# Mutating a minibinder against the recombinase XerD

The target is the integrase/recombinase XerD from Allochromatium warmingii, possibly just one domain of it.

Target sequence: MRDTRVKASIVVRRVSALSTFYKWAIRNHLVENDPVYLAEKPKRPHRLPIWMEPDEQARFKQALHDNSDLPENVFGQTPETIMLTRQRYQVLFDLLQNSGLRISEALALRVSDVTVVGQYARSVRVIGKGDRERQIPLPAGFGEELAAWIGDMQQTDYIFCKEPGGDPPVPRTVRDYLKKIMKKAGIDKKITPHKLRHTYATRLLESGAALVDIQTLLGHADLKTTQIYTHVSTERITELVSRL

Starting binder, 70 residues: QSFSPEEFLLFLSADLYQSSESNDPDETREVFEDMIEYIEEYFKEEGDDDEEMKAAYETTKILYKKFEAQ

Structure prediction before any mutation:
Amino acid sequence: MRDTRVKASIVVRRVSALSTFYKWAIRNHLVENDPVYLAEKPKRPHRLPIWMEPDEQARFKQALHDNSDLPENVFGQTPETIMLTRQRYQVLFDLLQNSGLRISEALALRVSDVTVVGQYARSVRVIGKGDRERQIPLPAGFGEELAAWIGDMQQTDYIFCKEPGGDPPVPRTVRDYLKKIMKKAGIDKKITPHKLRHTYATRLLESGAALVDIQTLLGHADLKTTQIYTHVSTERITELVSRL
Amino acid sequence: QSFSPEEFLLFLSADLYQSSESNDPDETREVFEDMIEYIEEYFKEEGDDDEEMKAAYETTKILYKKFEAQ
Repeated sequence: MRDTRVKASIVVRRVSALSTFYKWAIRNHLVENDPVYLAEKPKRPHRLPIWMEPDEQARFKQALHDNSDLPENVFGQTPETIMLTRQRYQVLFDLLQNSGLRISEALALRVSDVTVVGQYARSVRVIGKGDRERQIPLPAGFGEELAAWIGDMQQTDYIFCKEPGGDPPVPRTVRDYLKKIMKKAGIDKKITPHKLRHTYATRLLESGAALVDIQTLLGHADLKTTQIYTHVSTERITELVSRL
Repeated sequence: QSFSPEEFLLFLSADLYQSSESNDPDETREVFEDMIEYIEEYFKEEGDDDEEMKAAYETTKILYKKFEAQ
């Protein structure tokens, strides 16, 4: 049986899959510990796609914060109203990039969910399934921007409300605005709010963050590690989608 | 340091699972599309002889088709 060549990449993937399956089986008491598969586990690097290259990210940030193209009045909208709308989206997309939040999570944030210390928003609280909450720390530069945006808003206000006491934009409107900013930045790629989220995760990993901490920040900590790291995850996703 | 393919697909799977809790079907569609795009890029760079990635690809496409039919 030495006629069959085993490429290094094939061996790496097979060993990795077997290791994940055996760890799941051991944790669920289906097999005894067997060190053989652990001894043959080579490391397998793979570069994740970065949806925006560094120059594209810079152009996106410039386009997001560029107000030089403010129109005069448009259909009864004053320049002040147009500017306020732009500022809301500037803060919103800066938040997504600095927190990895889902668009629905970001739009649901109220002022009371933000921890402000002095002139800085230090963290945001997100409540997930089963009333599990997570705290997401914010970088100081964005924390200052968010605190300034909040200003003297009421604790019960949505951070991104369109008017005091009102609702935030709906997710579709936010997606449409993102498309406009990408076009303004000359970015042809289809960049969605979800791509901003996993770009955040990738940057944290590249900066040395532990995988478990990234999982916690993204709200994956309420999922069992076994369910996340096994082939059973595909079967579970099938079950989940069948209920949609 | 970087995600392994298995780790990244597991992150996307966790997002897919959690997207059922939102009233935003565009979010669920975005996750499906990101999974498909990632796997297709993986095949382009690494070849298509990885049976586990092929199974993930076909399963994701079947699930996406069921989601779109709703």

All structures and binding outcomes here are computational predictions, and none has been measured.

The site has a greasy patch (target L205, L211 and I214), a group of histidines (target H194, H198 and H220) and a basic rim (target R102, R175, K190, K195 and R197). The binder's opening loop and first helix cover the patch and reach the histidines, while its second helix lays acidic side chains along the rim.

Each variant adds mutations to the incumbent, the best binder so far, which is initially the starting design.

## A14G, S22G and D34L

Compared with the incumbent, this variant shows a large loss of predicted affinity and has no reliable pose. Binder D34 hydrogen-bonds to target H194 and forms a salt bridge with target K195, neither of which leucine can do. The glycines remove light contacts with target H220 and S104 and may loosen the backbone.

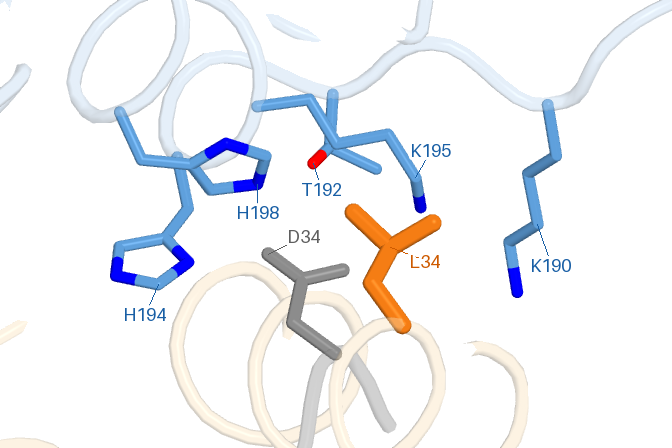
D34L is overlaid on the earlier pose near target H194, K195 and H198, with the old side chain gray, the new one orange and target residues blue. Dashes in these pictures mark polar contacts in a single prediction; a bond that most other predictions lack is treated as absent in the text.

## L12A and E27R

In the calculation, these mutations appear to compromise binding severely, leaving the pose uncertain. Alanine shortens a side chain that rests on target H198. Arginine replaces the acidic partner of target R102, plausibly turning attraction into repulsion.

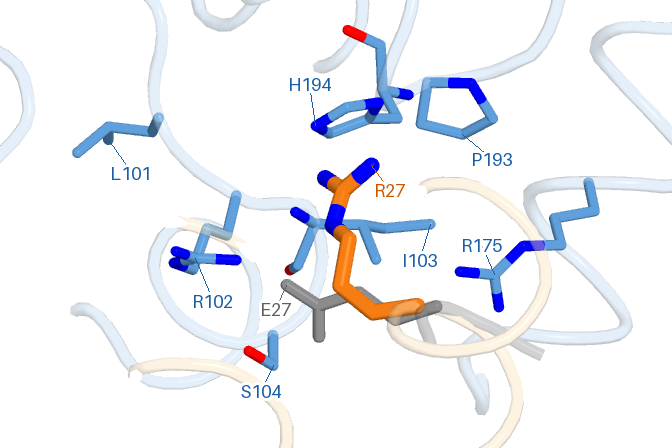
E27R is overlaid on the earlier pose near target R102, S104 and H194.

## F11A and E21K

According to the model, this pair likely diminishes binding greatly, and no dependable complex emerges. Binder F11 lies against target L211, I214, Q215, L218 and H220, a surface too broad for alanine to cover. E21K also puts a positive charge beside target K129.

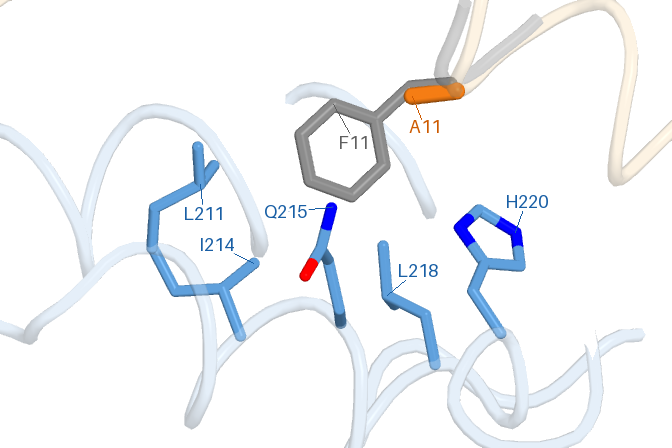
F11A is overlaid on the earlier pose among target L211, I214, L218 and H220.

## D15R and E30D

These mutations push predicted binding sharply downward, with no settled pose. Binder D15 forms salt bridges with target R102 and R197 and hydrogen bonds with target H194 and H220, so arginine probably brings the wrong charge and too much bulk. E30D keeps its charge but shortens the reach toward target R175.

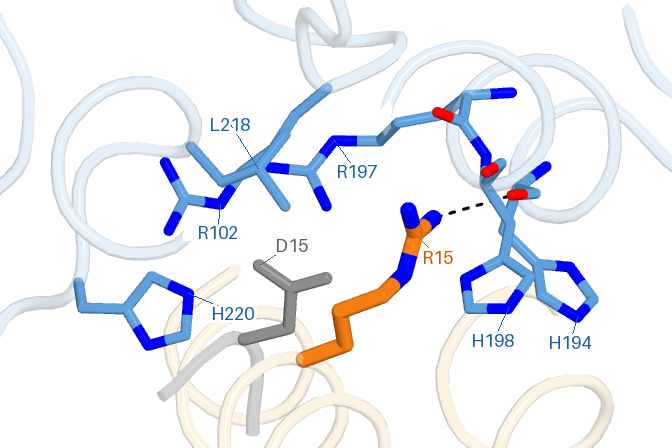
D15R is shown with target R102, H194, R197 and H220.

## F3H, D15R and E33Q

When this variant is modeled, the complex is strongly destabilized and its geometry unresolved. Besides repeating the charge reversal at binder position 15, it puts a polar ring against target L205 and L211 and gives up the salt bridge to target K190.

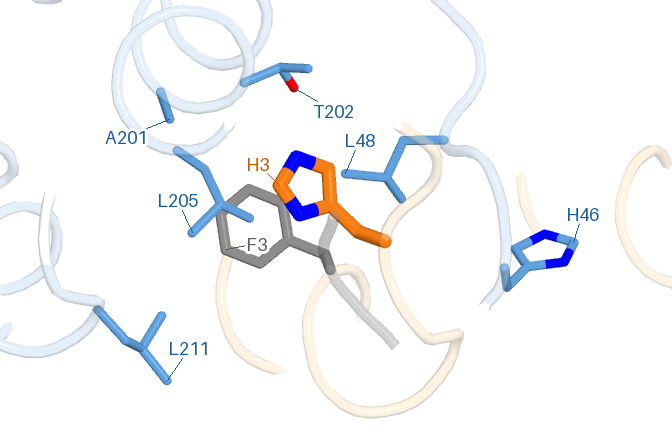
F3H is overlaid on the earlier pose near target L48, A201, L205 and L211.

## Q1E, L16G and E30F

Following these mutations, the predicted complex is far less stable and lacks a trustworthy pose. Phenylalanine cannot replace the salt bridge from binder E30 to target R175. Binder L16 has no steady target contact, but glycine could weaken its helix. Q1E adds charge where glutamine hydrogen-bonds to the backbone of target L205 and A209.

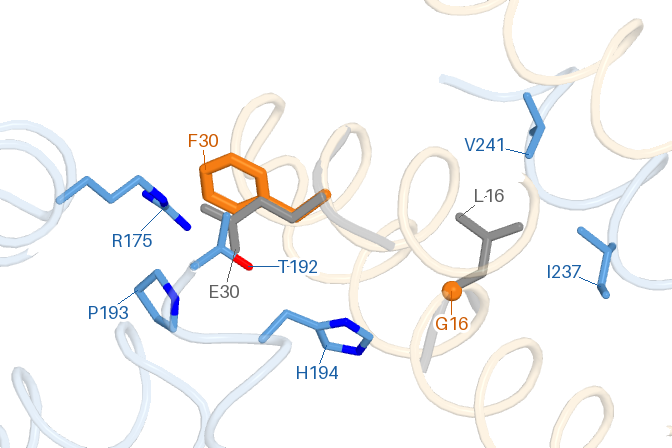
E30F and L16G are overlaid on the earlier pose with target R175, T192, I237 and V241.

## S13D and E45K

Relative to the incumbent, this variant gains predicted affinity, and both mutations are carried forward. Binder position 13 has no steady contact before or after. Binder K45 lies against target L48, where glutamate only grazed target H46; lysine's long hydrocarbon stem may suit the leucine.

The pose also shifts. Binder Q18 gains hydrogen bonds to target R197 and the backbone of target L218, while binder D15 loses its salt bridge to target R102. The benefit cannot be assigned to either mutation alone.

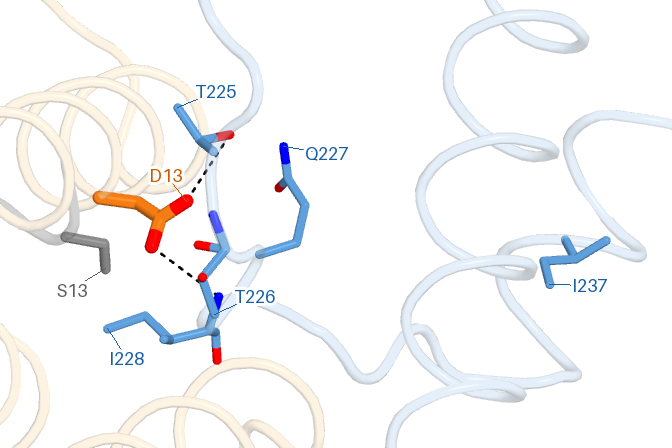
S13D is shown near target T225, Q227 and I228.

## A14H and E30F

Computationally, this pair appears to damage binding badly, and no convincing pose remains. Histidine may crowd target H220, against which binder A14 fits. E30F again removes the salt bridge to target R175, though again not in isolation.

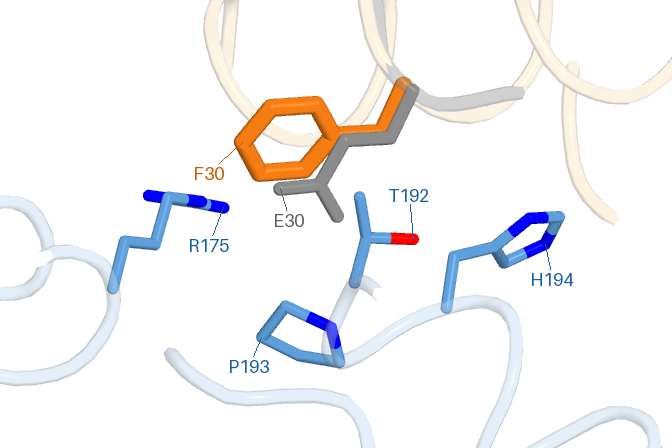
E30F is overlaid on the earlier pose near target R175, T192 and H194.

## L10K, F11L and E46F

The model indicates that this set likely enhances binding, and the variant becomes the incumbent. Binder F46 packs against target H46, which glutamate hardly reached, perhaps because a ring offers histidine a broad face. Binder L11 contacts target L211 and H220, giving up target I214, Q215 and L218, while in the shifted pose binder F3 takes over target I214. Binder position 10 has no steady contact either way. The individual contributions remain unseparated.

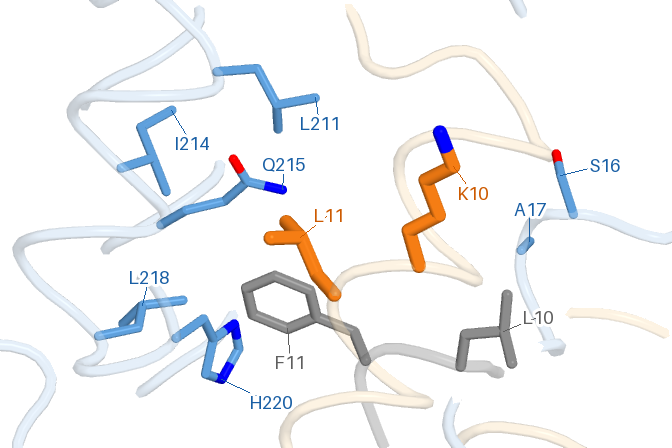
F11L and L10K are shown with target A17, L211, I214 and H220.

## A14G and E41R

This pair drives predicted binding steeply downward. Glycine keeps only a glancing contact with target H220. Binder R41 gains a hydrogen bond to the backbone of target I50, but the pose moves and binder F3 leaves target A201 and I214. The new bond may not repay the lost packing.

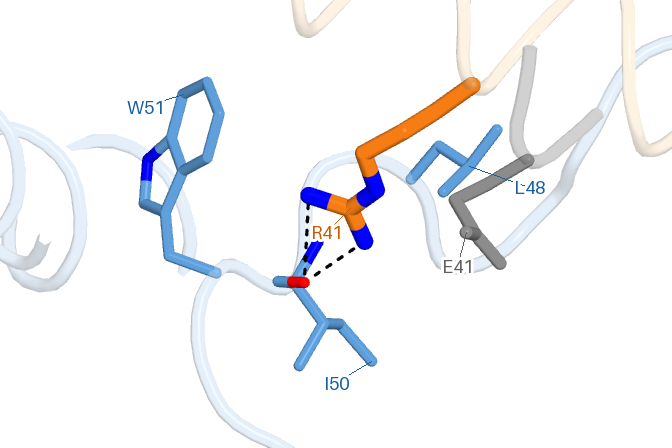
E41R is shown with target L48, I50 and W51.

## Y17Q, E27D and E41R

Modeling this variant gives a destabilized complex. Binder D27 keeps the salt bridge to target R102, and binder Q17 contacts target V12, where tyrosine brushed target L223. Binder R41 again reaches target I50, and binder F3 again loses target A201, suggesting that the arginine favors a poorer pose.

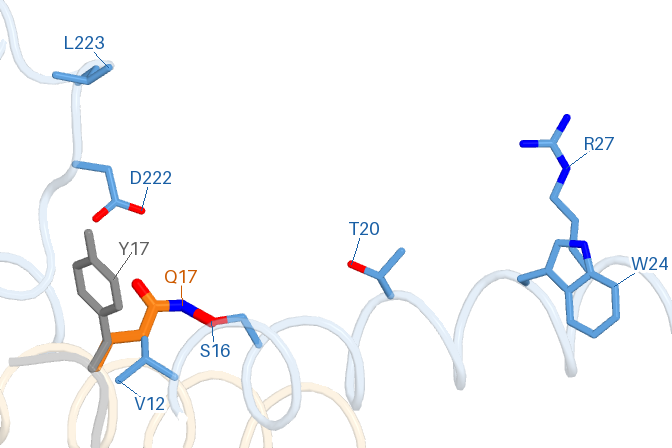
Y17Q is shown near target V12, S16 and L223.

## S22Y, E33R and L63Y

With these mutations, the predicted complex is less stable. Binder Y22 gains contact with target K129 and G130, and binder Y63 with target R14. However, E33R forfeits the salt bridge to target K190, and binder Q18 loses its hydrogen bond to target R197. These losses may outweigh the added packing.

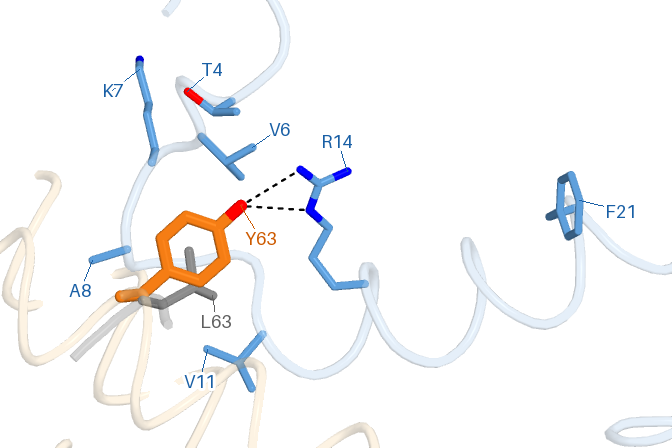
L63Y is shown near target V11, R14 and F21.

## D13L, L16A and K45F

Against the incumbent, this variant loses much predicted affinity. Binder D13, which in the incumbent's pose touches target L18, becomes a leucine with no steady partner. Binder position 16 still has none, and binder F45 keeps the contact with target L48. The cost may lie in the altered pose, which takes binder F3 off target A201, T202 and I214.

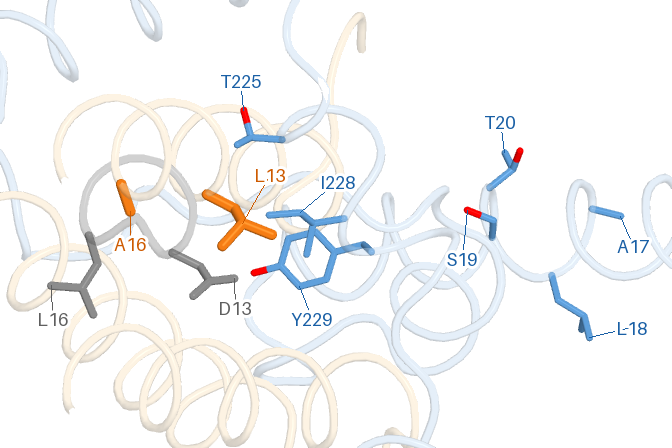
D13L and L16A are shown near target L18, T225 and I228.

## Q1E, A56V and K66V

In the calculation, this set appears to impair binding severely. Binder E1 rests on target L205, which glutamine only skimmed, and binder positions 56 and 66 lack steady contacts throughout. Binder E6 slips off target K43 and binder Q18 off target R102, but the contacts hardly explain so large a drop.

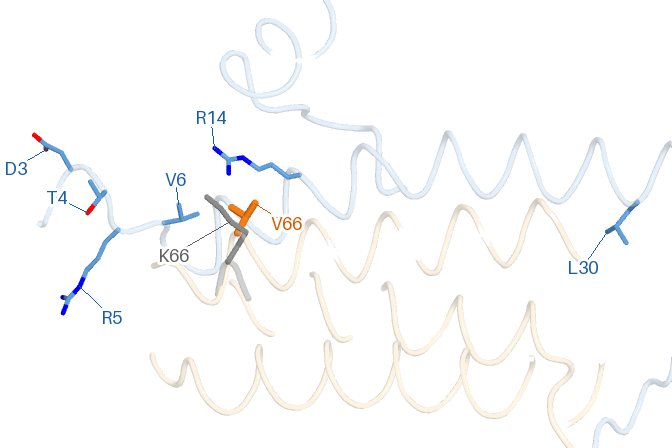
K66V is shown near target T4, V6 and R14.

## A14G and Y17Q

By the model's estimate, this pair likely has little effect on binding, so the incumbent stays. Light contacts with target H220 and L223 fade, while binder E21 gains a salt bridge to target R132. Both mutations are tolerable here, which casts more suspicion on E41R, their partner in earlier variants.

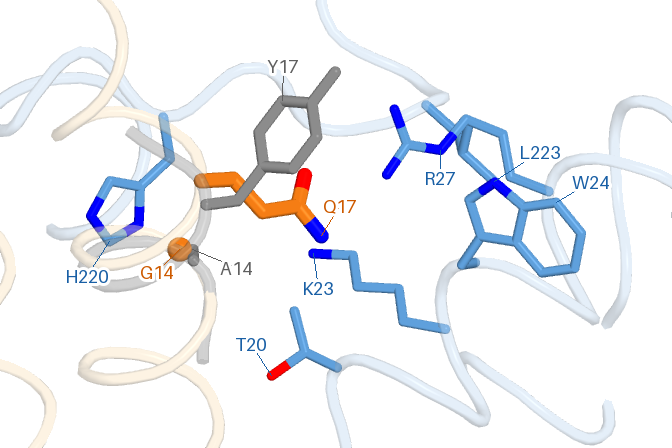
Y17Q and A14G are shown with target W24, H220 and L223.

## E30N, D34L and A55S

These mutations send predicted binding far downward, without a credible pose. The first two remove the charges that pair with target R175 and K195, a likely cause. A55S alters only a marginal contact with target V15.

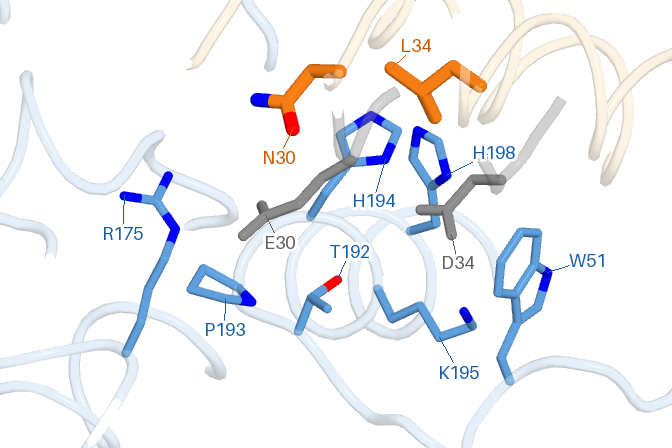
D34L and E30N are overlaid on the earlier pose near target R175, H194 and K195.

## L12F and S20I

Once modeled, this complex is greatly destabilized and its pose indeterminate. Binder L12 rests on target H198, where phenylalanine may be too bulky. Binder S20 has no steady contact, so the contacts say little about isoleucine there.

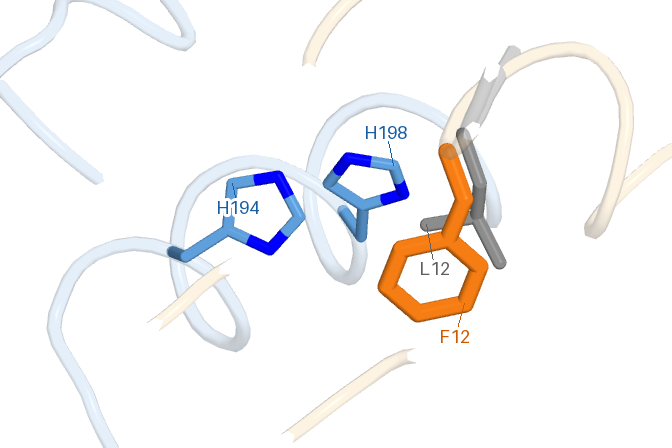
L12F is shown beside target H194 and H198.

## E6P, D13S and E41D

After these mutations, the computed complex is much less stable. Proline loses the contact with target K43 and may distort the first helix. Binder S13 touches target F21 instead of target L18, and binder D41 no longer grazes target L48. Binder F3 also leaves target A201, T202 and I214.

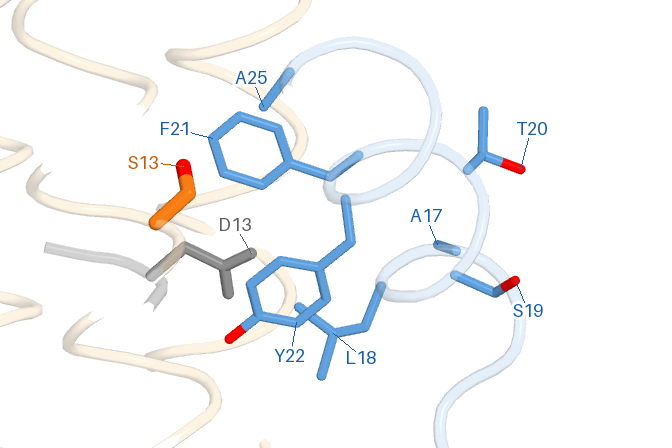
D13S is shown near target L18, F21 and Y22.

## The final design and what the target favors

The best design carries L10K, F11L, S13D, E45K and E46F. It has a confidently modeled interface and is predicted to bind far better than the starting binder.

Final sequence: QSFSPEEFLKLLDADLYQSSESNDPDETREVFEDMIEYIEEYFKKFGDDDEEMKAAYETTKILYKKFEAQ

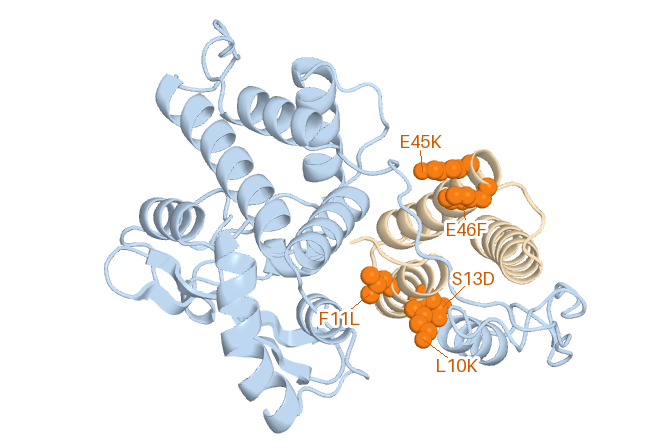
The final complex shows the target in pale blue, the binder in pale orange and the mutated side chains as orange spheres.

Because every variant combines mutations, preferences at single positions are inferences. The predictions favor hydrophobic side chains at binder F3, F8, L11 and L12, covering the greasy patch and target H198. Several poorer variants pull binder F3 away from target A201. Binder K45 and F46 add packing against target L48 and H46.

They also favor a polar center and an acidic edge. Binder D15 and Q18 hydrogen-bond around target R197 and H220, with a small residue at binder position 14. Binder E27, E30, E33 and D34 pair with target R102, R175, K190 and K195, respectively.

The models argue against neutralizing or reversing those acids, replacing binder L12 with alanine or phenylalanine, shrinking binder position 11 to alanine, or placing arginine at binder position 41. New contacts appear to help only when the central packing and charge pairing survive.